Side-chain requirements of a nanobody interface with a DUF559 domain-containing protein

The site on the target, a DUF559 domain-containing protein, posed a problem of mixed chemistry: its largely helical surface placed aliphatic side chains beside charged and polar ones, and a binder had to accommodate both. Mutants of a 123-residue nanobody were each compared with the incumbent, the best design up to that point. All structures and binding outcomes were computed, and none came from measurement.

Target sequence: MRTPKPKHSFNRTNQAACRFLKQTQKAIIRLNSLGFTVLNIDFTRIKPRIEVEIGNNKHIAQGLIYEGKAYRYSFGKSEDLGRWEGYYTMLEGIRVWWRQAAIH

Starting nanobody sequence: EVQLVESGGGLVQAGGSLRLSCAASGFTVSKSLVGWYRQAPGKQRVVVASIYANGNTYYSNSVKGRFTISRDNAKNTVYLQMNSLKPEDTAVYYCAKLNTGLNLDRGSTYLYWGQGTQVTVSS

Modelled complex:
Amino acid sequence: MRTPKPKHSFNRTNQAACRFLKQTQKAIIRLNSLGFTVLNIDFTRIKPRIEVEIGNNKHIAQGLIYEGKAYRYSFGKSEDLGRWEGYYTMLEGIRVWWRQAAIH
Amino acid sequence: EVQLVESGGGLVQAGGSLRLSCAASGFTVSKSLVGWYRQAPGKQRVVVASIYANGNTYYSNSVKGRFTISRDNAKNTVYLQMNSLKPEDTAVYYCAKLNTGLNLDRGSTYLYWGQGTQVTVSS
Repeated sequence: MRTPKPKHSFNRTNQAACRFLKQTQKAIIRLNSLGFTVLNIDFTRIKPRIEVEIGNNKHIAQGLIYEGKAYRYSFGKSEDLGRWEGYYTMLEGIRVWWRQAAIH
Repeated sequence: EVQLVESGGGLVQAGGSLRLSCAASGFTVSKSLVGWYRQAPGKQRVVVASIYANGNTYYSNSVKGRFTISRDNAKNTVYLQMNSLKPEDTAVYYCAKLNTGLNLDRGSTYLYWGQGTQVTVSS
């Protein structure tokens, strides 16, 4: 007599999606400890990316940049920010990015 | 193991001065972001001043012109010179180092903290 096989395994894509959501949650916990506020989570990719506002914690963001843990990916000029620079870091394997006014 | 030990707090009259010291071990102060934070009763811990690896400094608006952060790399020690003290500066002052590594036991914290030193400014 043959027993039925379990039918509950996730396919490879759904397993990856679950794993990335867990990583995203862990990244948000770390962002909270840094004082960075989530503005948007971009789900257009299977691995999400998080946009943050650094708020009153510019000293932390600048520390990450000086320690080589955050990297400039873009720069520009806008009415809201004037000259600005975009930076990203990796938290829990998740790309986290923000824009800040360029430092003179 | 990273350790930060604050000292130099105490009671001082308004207008007076204090110098806080943060003796560091387990890392090199000249290679990290090290800062002073303070926590007044009933309030959240907030940054006061920071010194970056490259020697540049940051000050909160409430202390600019009155406080000076500095370091002595030979002693692996960071200082906060506090002048023109006000009753509003009364708080526990903490030294902190930015943690750029991931550690499961400390995974939610990006700063290592000292034990704190009390500063009380009387009118």

Residues were numbered sequentially along each chain, without an antibody numbering scheme. In the starting model, the binder's CDR2 and framework residues Tyr37 and Val47 lay against the target helix bearing His59, Gly63 and Tyr66. CDR3 reached from that helix to target Arg30, Leu34 and Leu91.

The Thr100Asn mutant, in CDR3, was predicted to bind about as strongly as the starting design, which remained the incumbent. Threonine had rested against target Lys69, whereas asparagine found no stable partner. The pose shifted, exchanging hydrogen bonds to target Tyr66 and Glu67 for packing at Lys58 and His59, changes that may have offset one another.

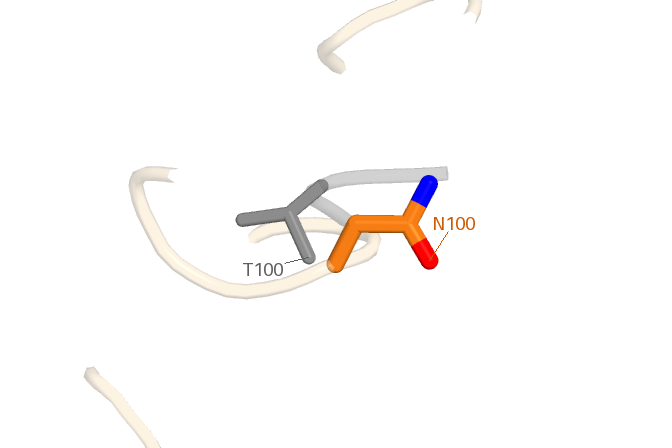
Thr100Asn is shown with the old binder laid onto the new pose, the old side chain gray and the new one orange; target residues, blue in other close-ups, are too distant to be drawn. In every panel, a dashed line is a polar contact in that particular model; the description keeps to bonds found in a majority of the models.

Following Thr100Leu, predicted binding was greatly enhanced, and this mutant became the incumbent. In a shifted pose, leucine lay against target Gly63, Leu64 and Glu67, and its backbone hydrogen-bonded to Lys69. Glycine leaves room on a helix face, and covering it with a larger nonpolar group probably outweighed the losses elsewhere, which included the backbone hydrogen bond from binder Leu33 to target Glu67.

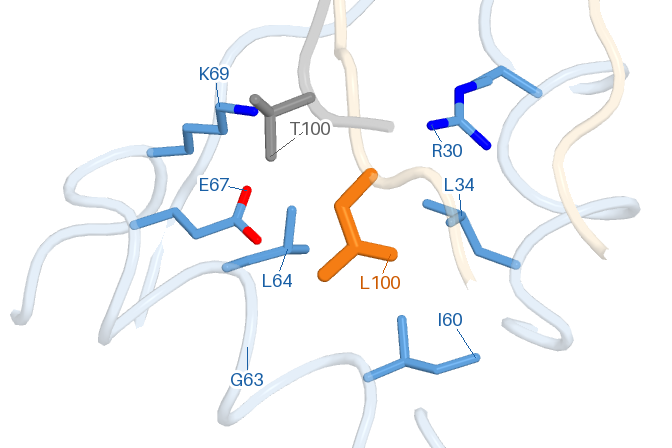
Thr100Leu is shown with target residues including Gly63, Leu64, Glu67 and Lys69.

With Gly101Arg in place, the binder was predicted to underperform the incumbent. The backbone of this CDR3 glycine had hydrogen-bonded to target Arg30, while arginine only grazed Arg30 and Lys69. A positive charge near those two basic target residues was a plausible source of the penalty.

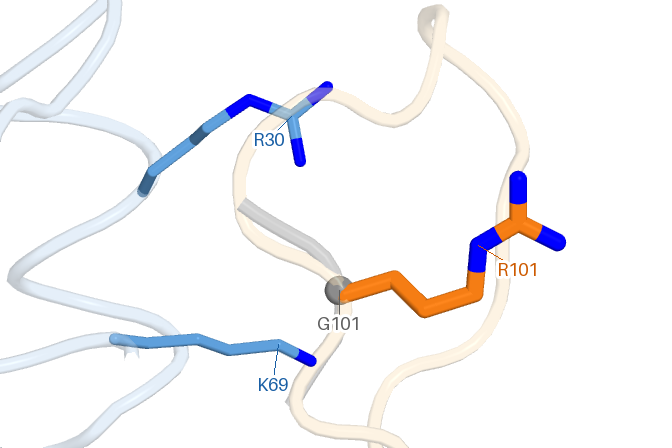
Gly101Arg is shown with target Arg30 and Lys69.

The Gly101Asp mutant bound about as tightly as the incumbent in the model and was not retained. Aspartate also gave up the bond to target Arg30 and hardly reached Lys69, but the backbone of binder Leu104 now bonded to Arg30, which may have compensated.

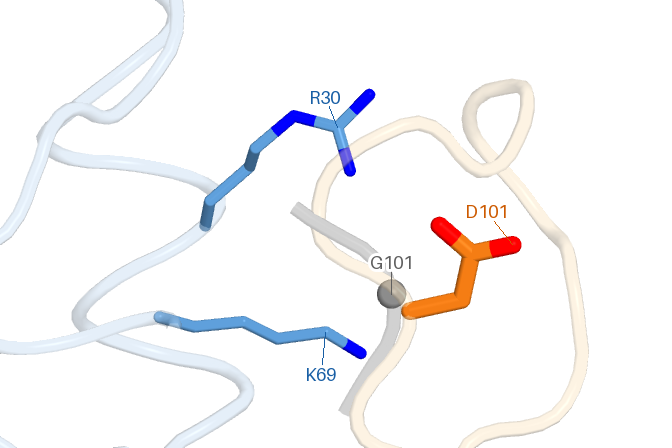
Gly101Asp is shown with target Arg30 and Lys69.

The Tyr52Val mutant, in CDR2, was predicted to bind far less strongly than the incumbent. Tyrosine had hydrogen-bonded to the backbone of target His59 and covered Gln62, Gly63 and Tyr66. The mutant could not be placed reliably on the target, presumably because valine offered neither the reach nor the broad face of the ring.

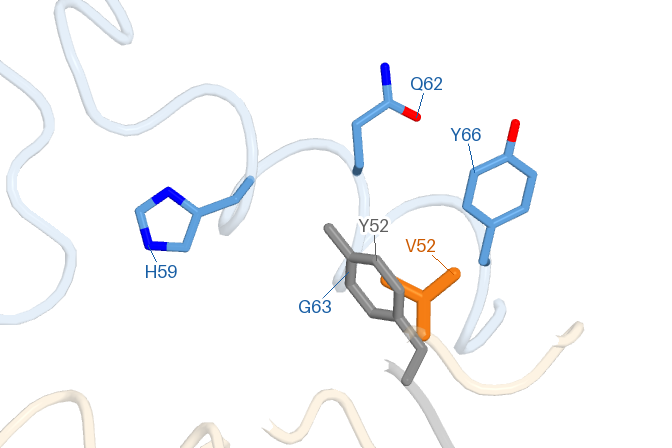
Tyr52Val is shown with target His59, Gln62, Gly63 and Tyr66.

Following Tyr58Arg + Leu98Asp, computed binding was sharply reduced. Binder Tyr58 in CDR2 had leaned on target Lys58 and His59, and binder Leu98 in CDR3 on target Ile60. No dependable pose emerged for the mutant. Arginine beside a lysine and a carboxylate against an isoleucine could each have been costly, but their effects were not separated.

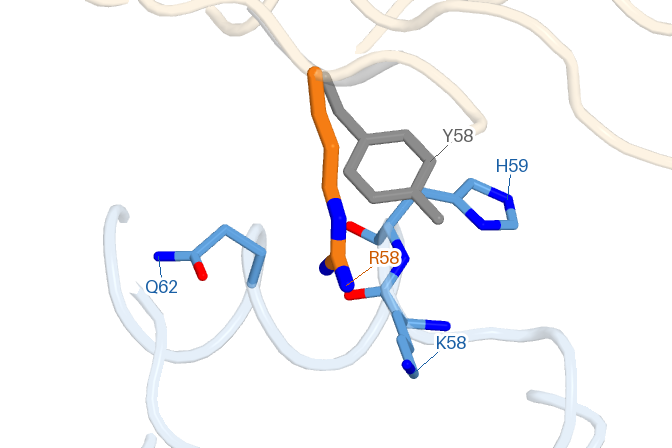
Tyr58Arg is shown with target Lys58, His59 and Gln62, with the mutant laid onto the earlier design's pose.

With Leu102Asp in CDR3, the binder was predicted to fall far short of the incumbent. Leucine had packed against target Lys69 and Leu91, whereas aspartate kept only a marginal contact with Lys69. The pose moved and binder Leu104 took up contact with target Leu91. The result suggested that nonpolar surface mattered more here than an opposite charge near the lysine.

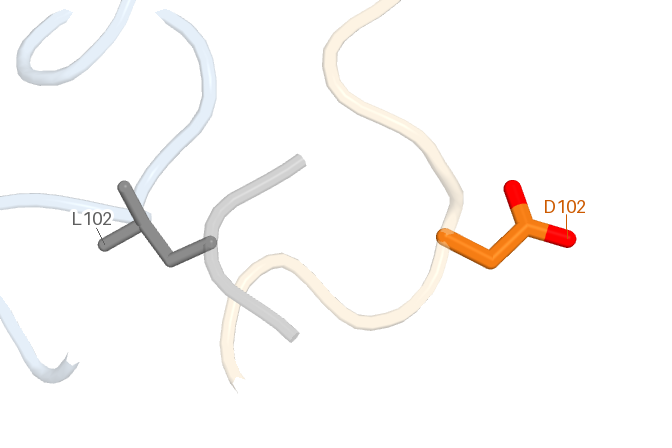
Leu102Asp is shown with the old binder laid onto the new pose and no target residue near enough to be drawn.

The Leu33Phe + Gly101Asp mutant bound more tightly than the incumbent in the model, and both edits were carried forward. Leu33 in CDR1 had no longer held any consistent contact, while phenylalanine spanned target His59, Ile60 and Gly63. The backbone bond to target Arg30 again passed from binder residue 101 to Leu104. Since Gly101Asp alone had been neutral, the gain most likely came from the aromatic ring reaching the helix.

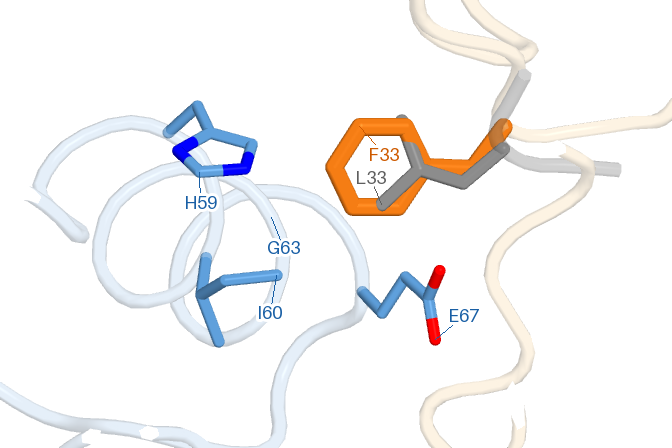
Leu33Phe is shown with target His59, Ile60, Gly63 and Glu67.

The Phe33Met + Asp105Asn mutant was predicted to bind less strongly than the new incumbent. Methionine retained target His59 but lost Ile60 and Gly63, and binder Tyr37 ceased to pack against target His59. CDR3 residue 105 only brushed target Arg30 in either form. The contacts pointed to the missing ring, although a contribution from the lost charge could not be excluded.

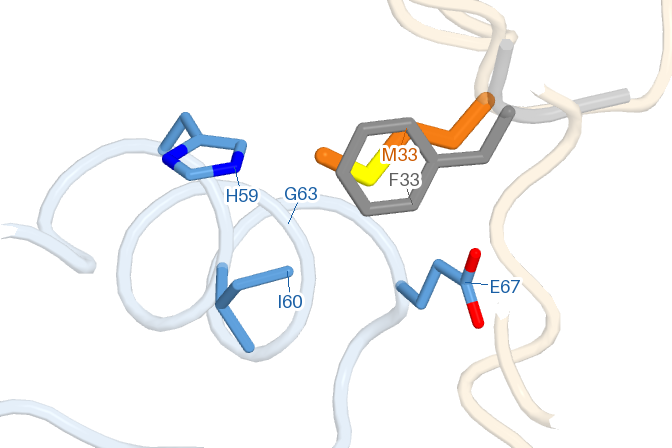
Phe33Met is shown with target His59, Ile60, Gly63 and Glu67.

Following Leu98Ile, predicted binding was enhanced, and the mutant became the incumbent. In the preceding design, leucine had made only glancing contact with target His59 and Ile60, whereas isoleucine settled against Ile60. The two side chains are isomers, so branching closer to the backbone probably gave a better fit to this nonpolar spot.

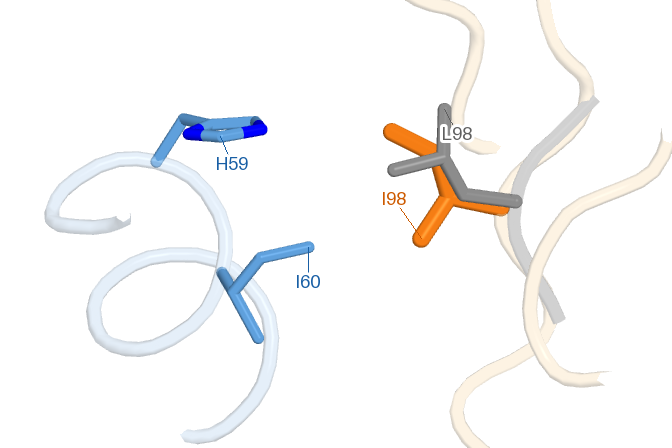
Leu98Ile is shown with target His59 and Ile60.

With Leu100Ile + Arg106Thr in place, the binder was expected to underperform the incumbent. Isoleucine preserved the contacts with target Gly63, Leu64 and Lys69 but missed Glu67, and CDR3 residue 106 had no lasting contact before or after. Among other changes, binder Tyr110 lost its hydrogen bond to target Arg30, while binder Ser108 gained one to target Ser33. A poorer fit at position 100 was plausible, but neither edit was tested alone.

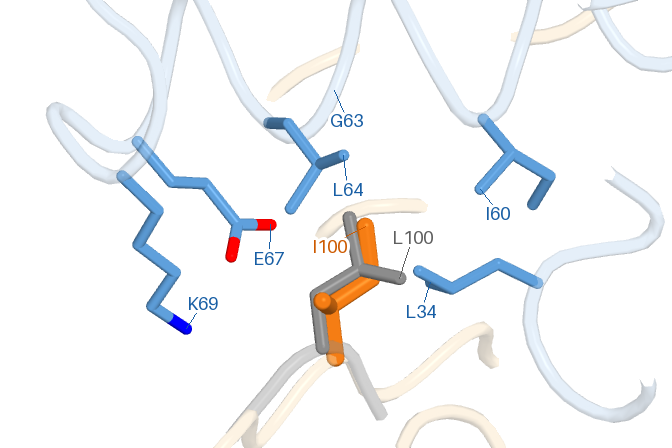
Leu100Ile is shown with target residues including Gly63, Leu64, Glu67 and Lys69.

The Tyr52Arg mutant bound less tightly than the incumbent in the model. Arginine still reached target Tyr66 but lacked the hydrogen bond to the His59 backbone and the packing on Gln62 and Gly63. Binder Phe33 also lost hold of target Ile60 and Gly63. A long, flexible side chain apparently replaced only part of what the ring had supplied.

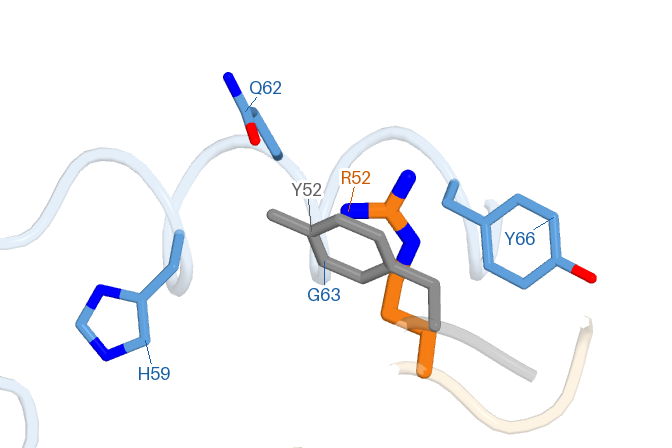
Tyr52Arg is shown with target His59, Gln62, Gly63 and Tyr66.

The Tyr110Ile mutant, in CDR3, was predicted to bind about as strongly as the incumbent and was not kept. Isoleucine maintained the packing against target Ser33 and Leu34 without tyrosine's hydrogen bond to Arg30. Binder Arg106 came to lie against target Arg30, though near the like charge of target Lys26. Nonpolar packing thus seemed sufficient at position 110.

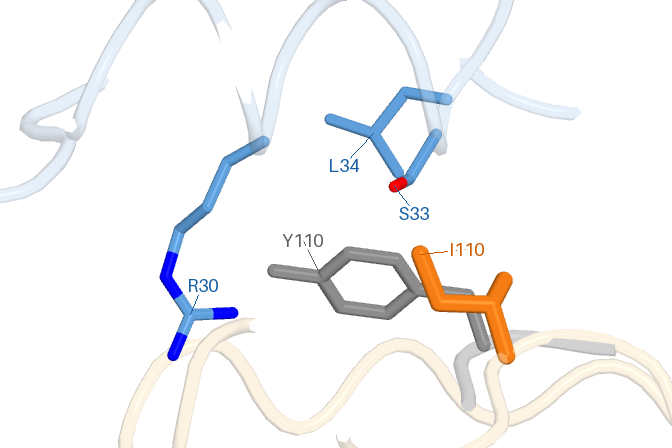
Tyr110Ile is shown with target Arg30, Ser33 and Leu34.

Following Tyr58Ser, computed binding was essentially unaltered, and the incumbent stood. The ring's packing against target Lys58 and His59 gave way to a faint contact with His59. Binder Tyr52 now packed against target His59 instead of hydrogen-bonding to it, and binder Asn54 met target Tyr66. The ring at position 58 appeared dispensable, perhaps because its neighbours adjusted.

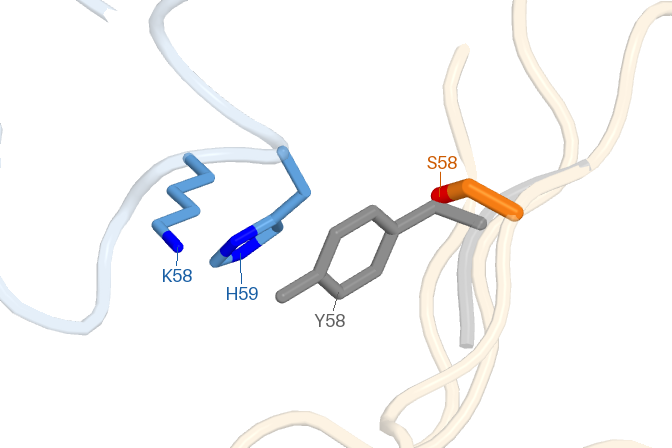
Tyr58Ser is shown with target Lys58 and His59.

With Leu100His in place, the binder was predicted to trail the incumbent by a wide margin. Histidine still covered target Gly63, Leu64 and Glu67 and added a hydrogen bond to Glu67, while binder Asp101 formed a salt bridge with target Lys69. However, the backbone bond to Lys69 disappeared, as did the contact of binder Phe33 with target Gly63. The new polar interactions probably could not repay these losses and the cost of burying a polar ring.

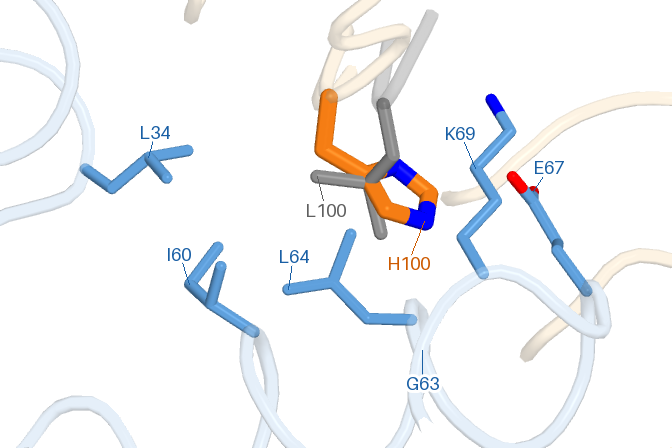
Leu100His is shown with target residues including Gly63, Leu64, Glu67 and Lys69.

The Phe33Ile + Ile98Val mutant bound less tightly than the incumbent in the model. Binder Ile33 touched target Gly63 and Glu67 but not His59 or Ile60, and the shorter Val98 scarcely reached target Ile60. Binder Leu100 also lost contact with target Glu67. Both edits withdrew nonpolar surface from target Ile60, so either or both could have been responsible.

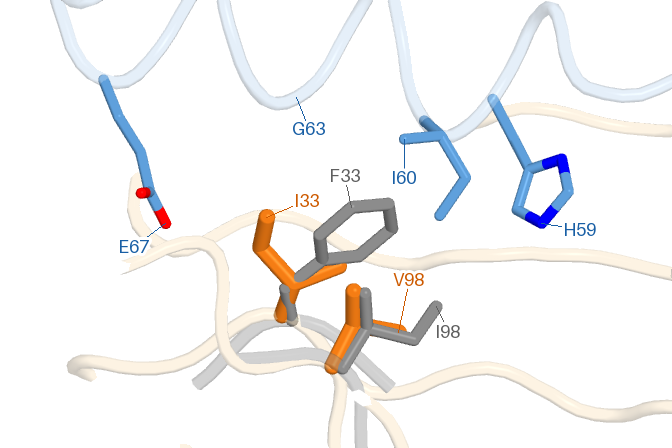
Phe33Ile + Ile98Val is shown with target His59, Ile60, Gly63 and Glu67.

The Tyr52Thr mutant was predicted to bind far less strongly than the incumbent. Threonine merely skimmed target Gly63 and Glu67, losing the tyrosine's hydrogen bond and its packing along the helix. A new contact between binder Ser50 and target His59 did not compensate. Like valine, this short, branched side chain seemed unable to span the gap.

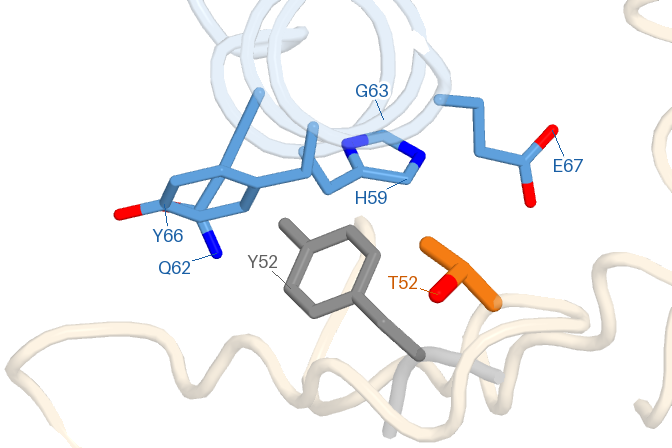
Tyr52Thr is shown with target His59, Gln62, Gly63, Tyr66 and Glu67.

Following Ser50Arg + Arg106His, predicted binding was greatly reduced. Binder Ser50 in CDR2 had lightly touched target His59, and binder Arg106 had held no regular contact. The mutant's placement was too uncertain for contacts to explain the result. Crowding by the much larger Arg50 was one possibility, but the edits were not examined separately.

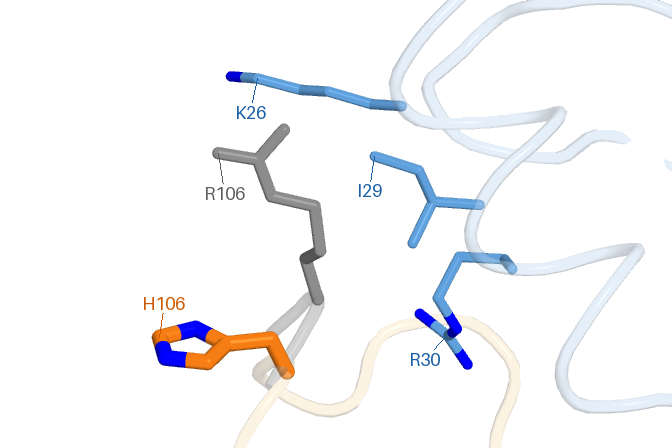
Arg106His is shown with target Lys26, Ile29 and Arg30.

The best design overall carried Leu33Phe + Leu98Ile + Thr100Leu + Gly101Asp. It ranked far above the starting design in predicted binding, and its interface was modelled with moderate confidence.

Final nanobody sequence: EVQLVESGGGLVQAGGSLRLSCAASGFTVSKSFVGWYRQAPGKQRVVVASIYANGNTYYSNSVKGRFTISRDNAKNTVYLQMNSLKPEDTAVYYCAKINLDLNLDRGSTYLYWGQGTQVTVSS

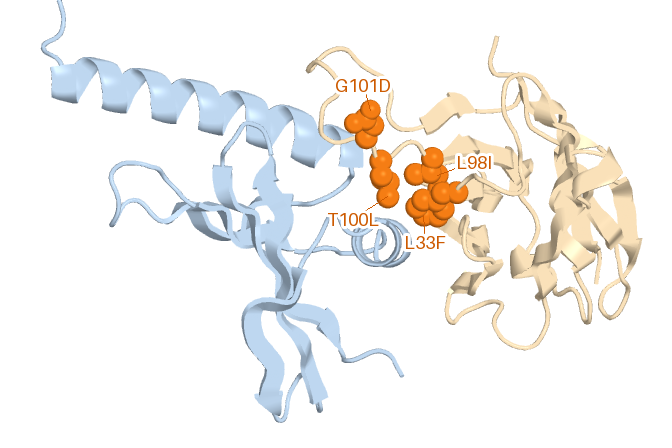
The whole final complex is shown with the target pale blue, the binder pale orange and the side chains that differ from the start as orange spheres.

Taken together, the predictions favored a binder that covered the target helix from His59 to Glu67 with aromatic and aliphatic side chains. The preferred binder residues were tyrosine at position 52 across target Gln62, Gly63 and Tyr66, leucine at 100 over target Gly63 and Leu64, and leucine at 102 against target Leu91. Phenylalanine at 33 and isoleucine at 98 completed the packing around target Ile60. Other binder positions were more permissive, with serine accepted at 58, aspartate at 101 and isoleucine at 110.

The predictions disfavored short side chains or arginine at binder position 52, histidine at 100, arginine at 101 and aspartate at 102. Mutants that gave up the ring at 33 also ranked lower, although each carried a second edit. At the centre of this site, the models favored a close nonpolar fit over added hydrogen bonds or charge pairs.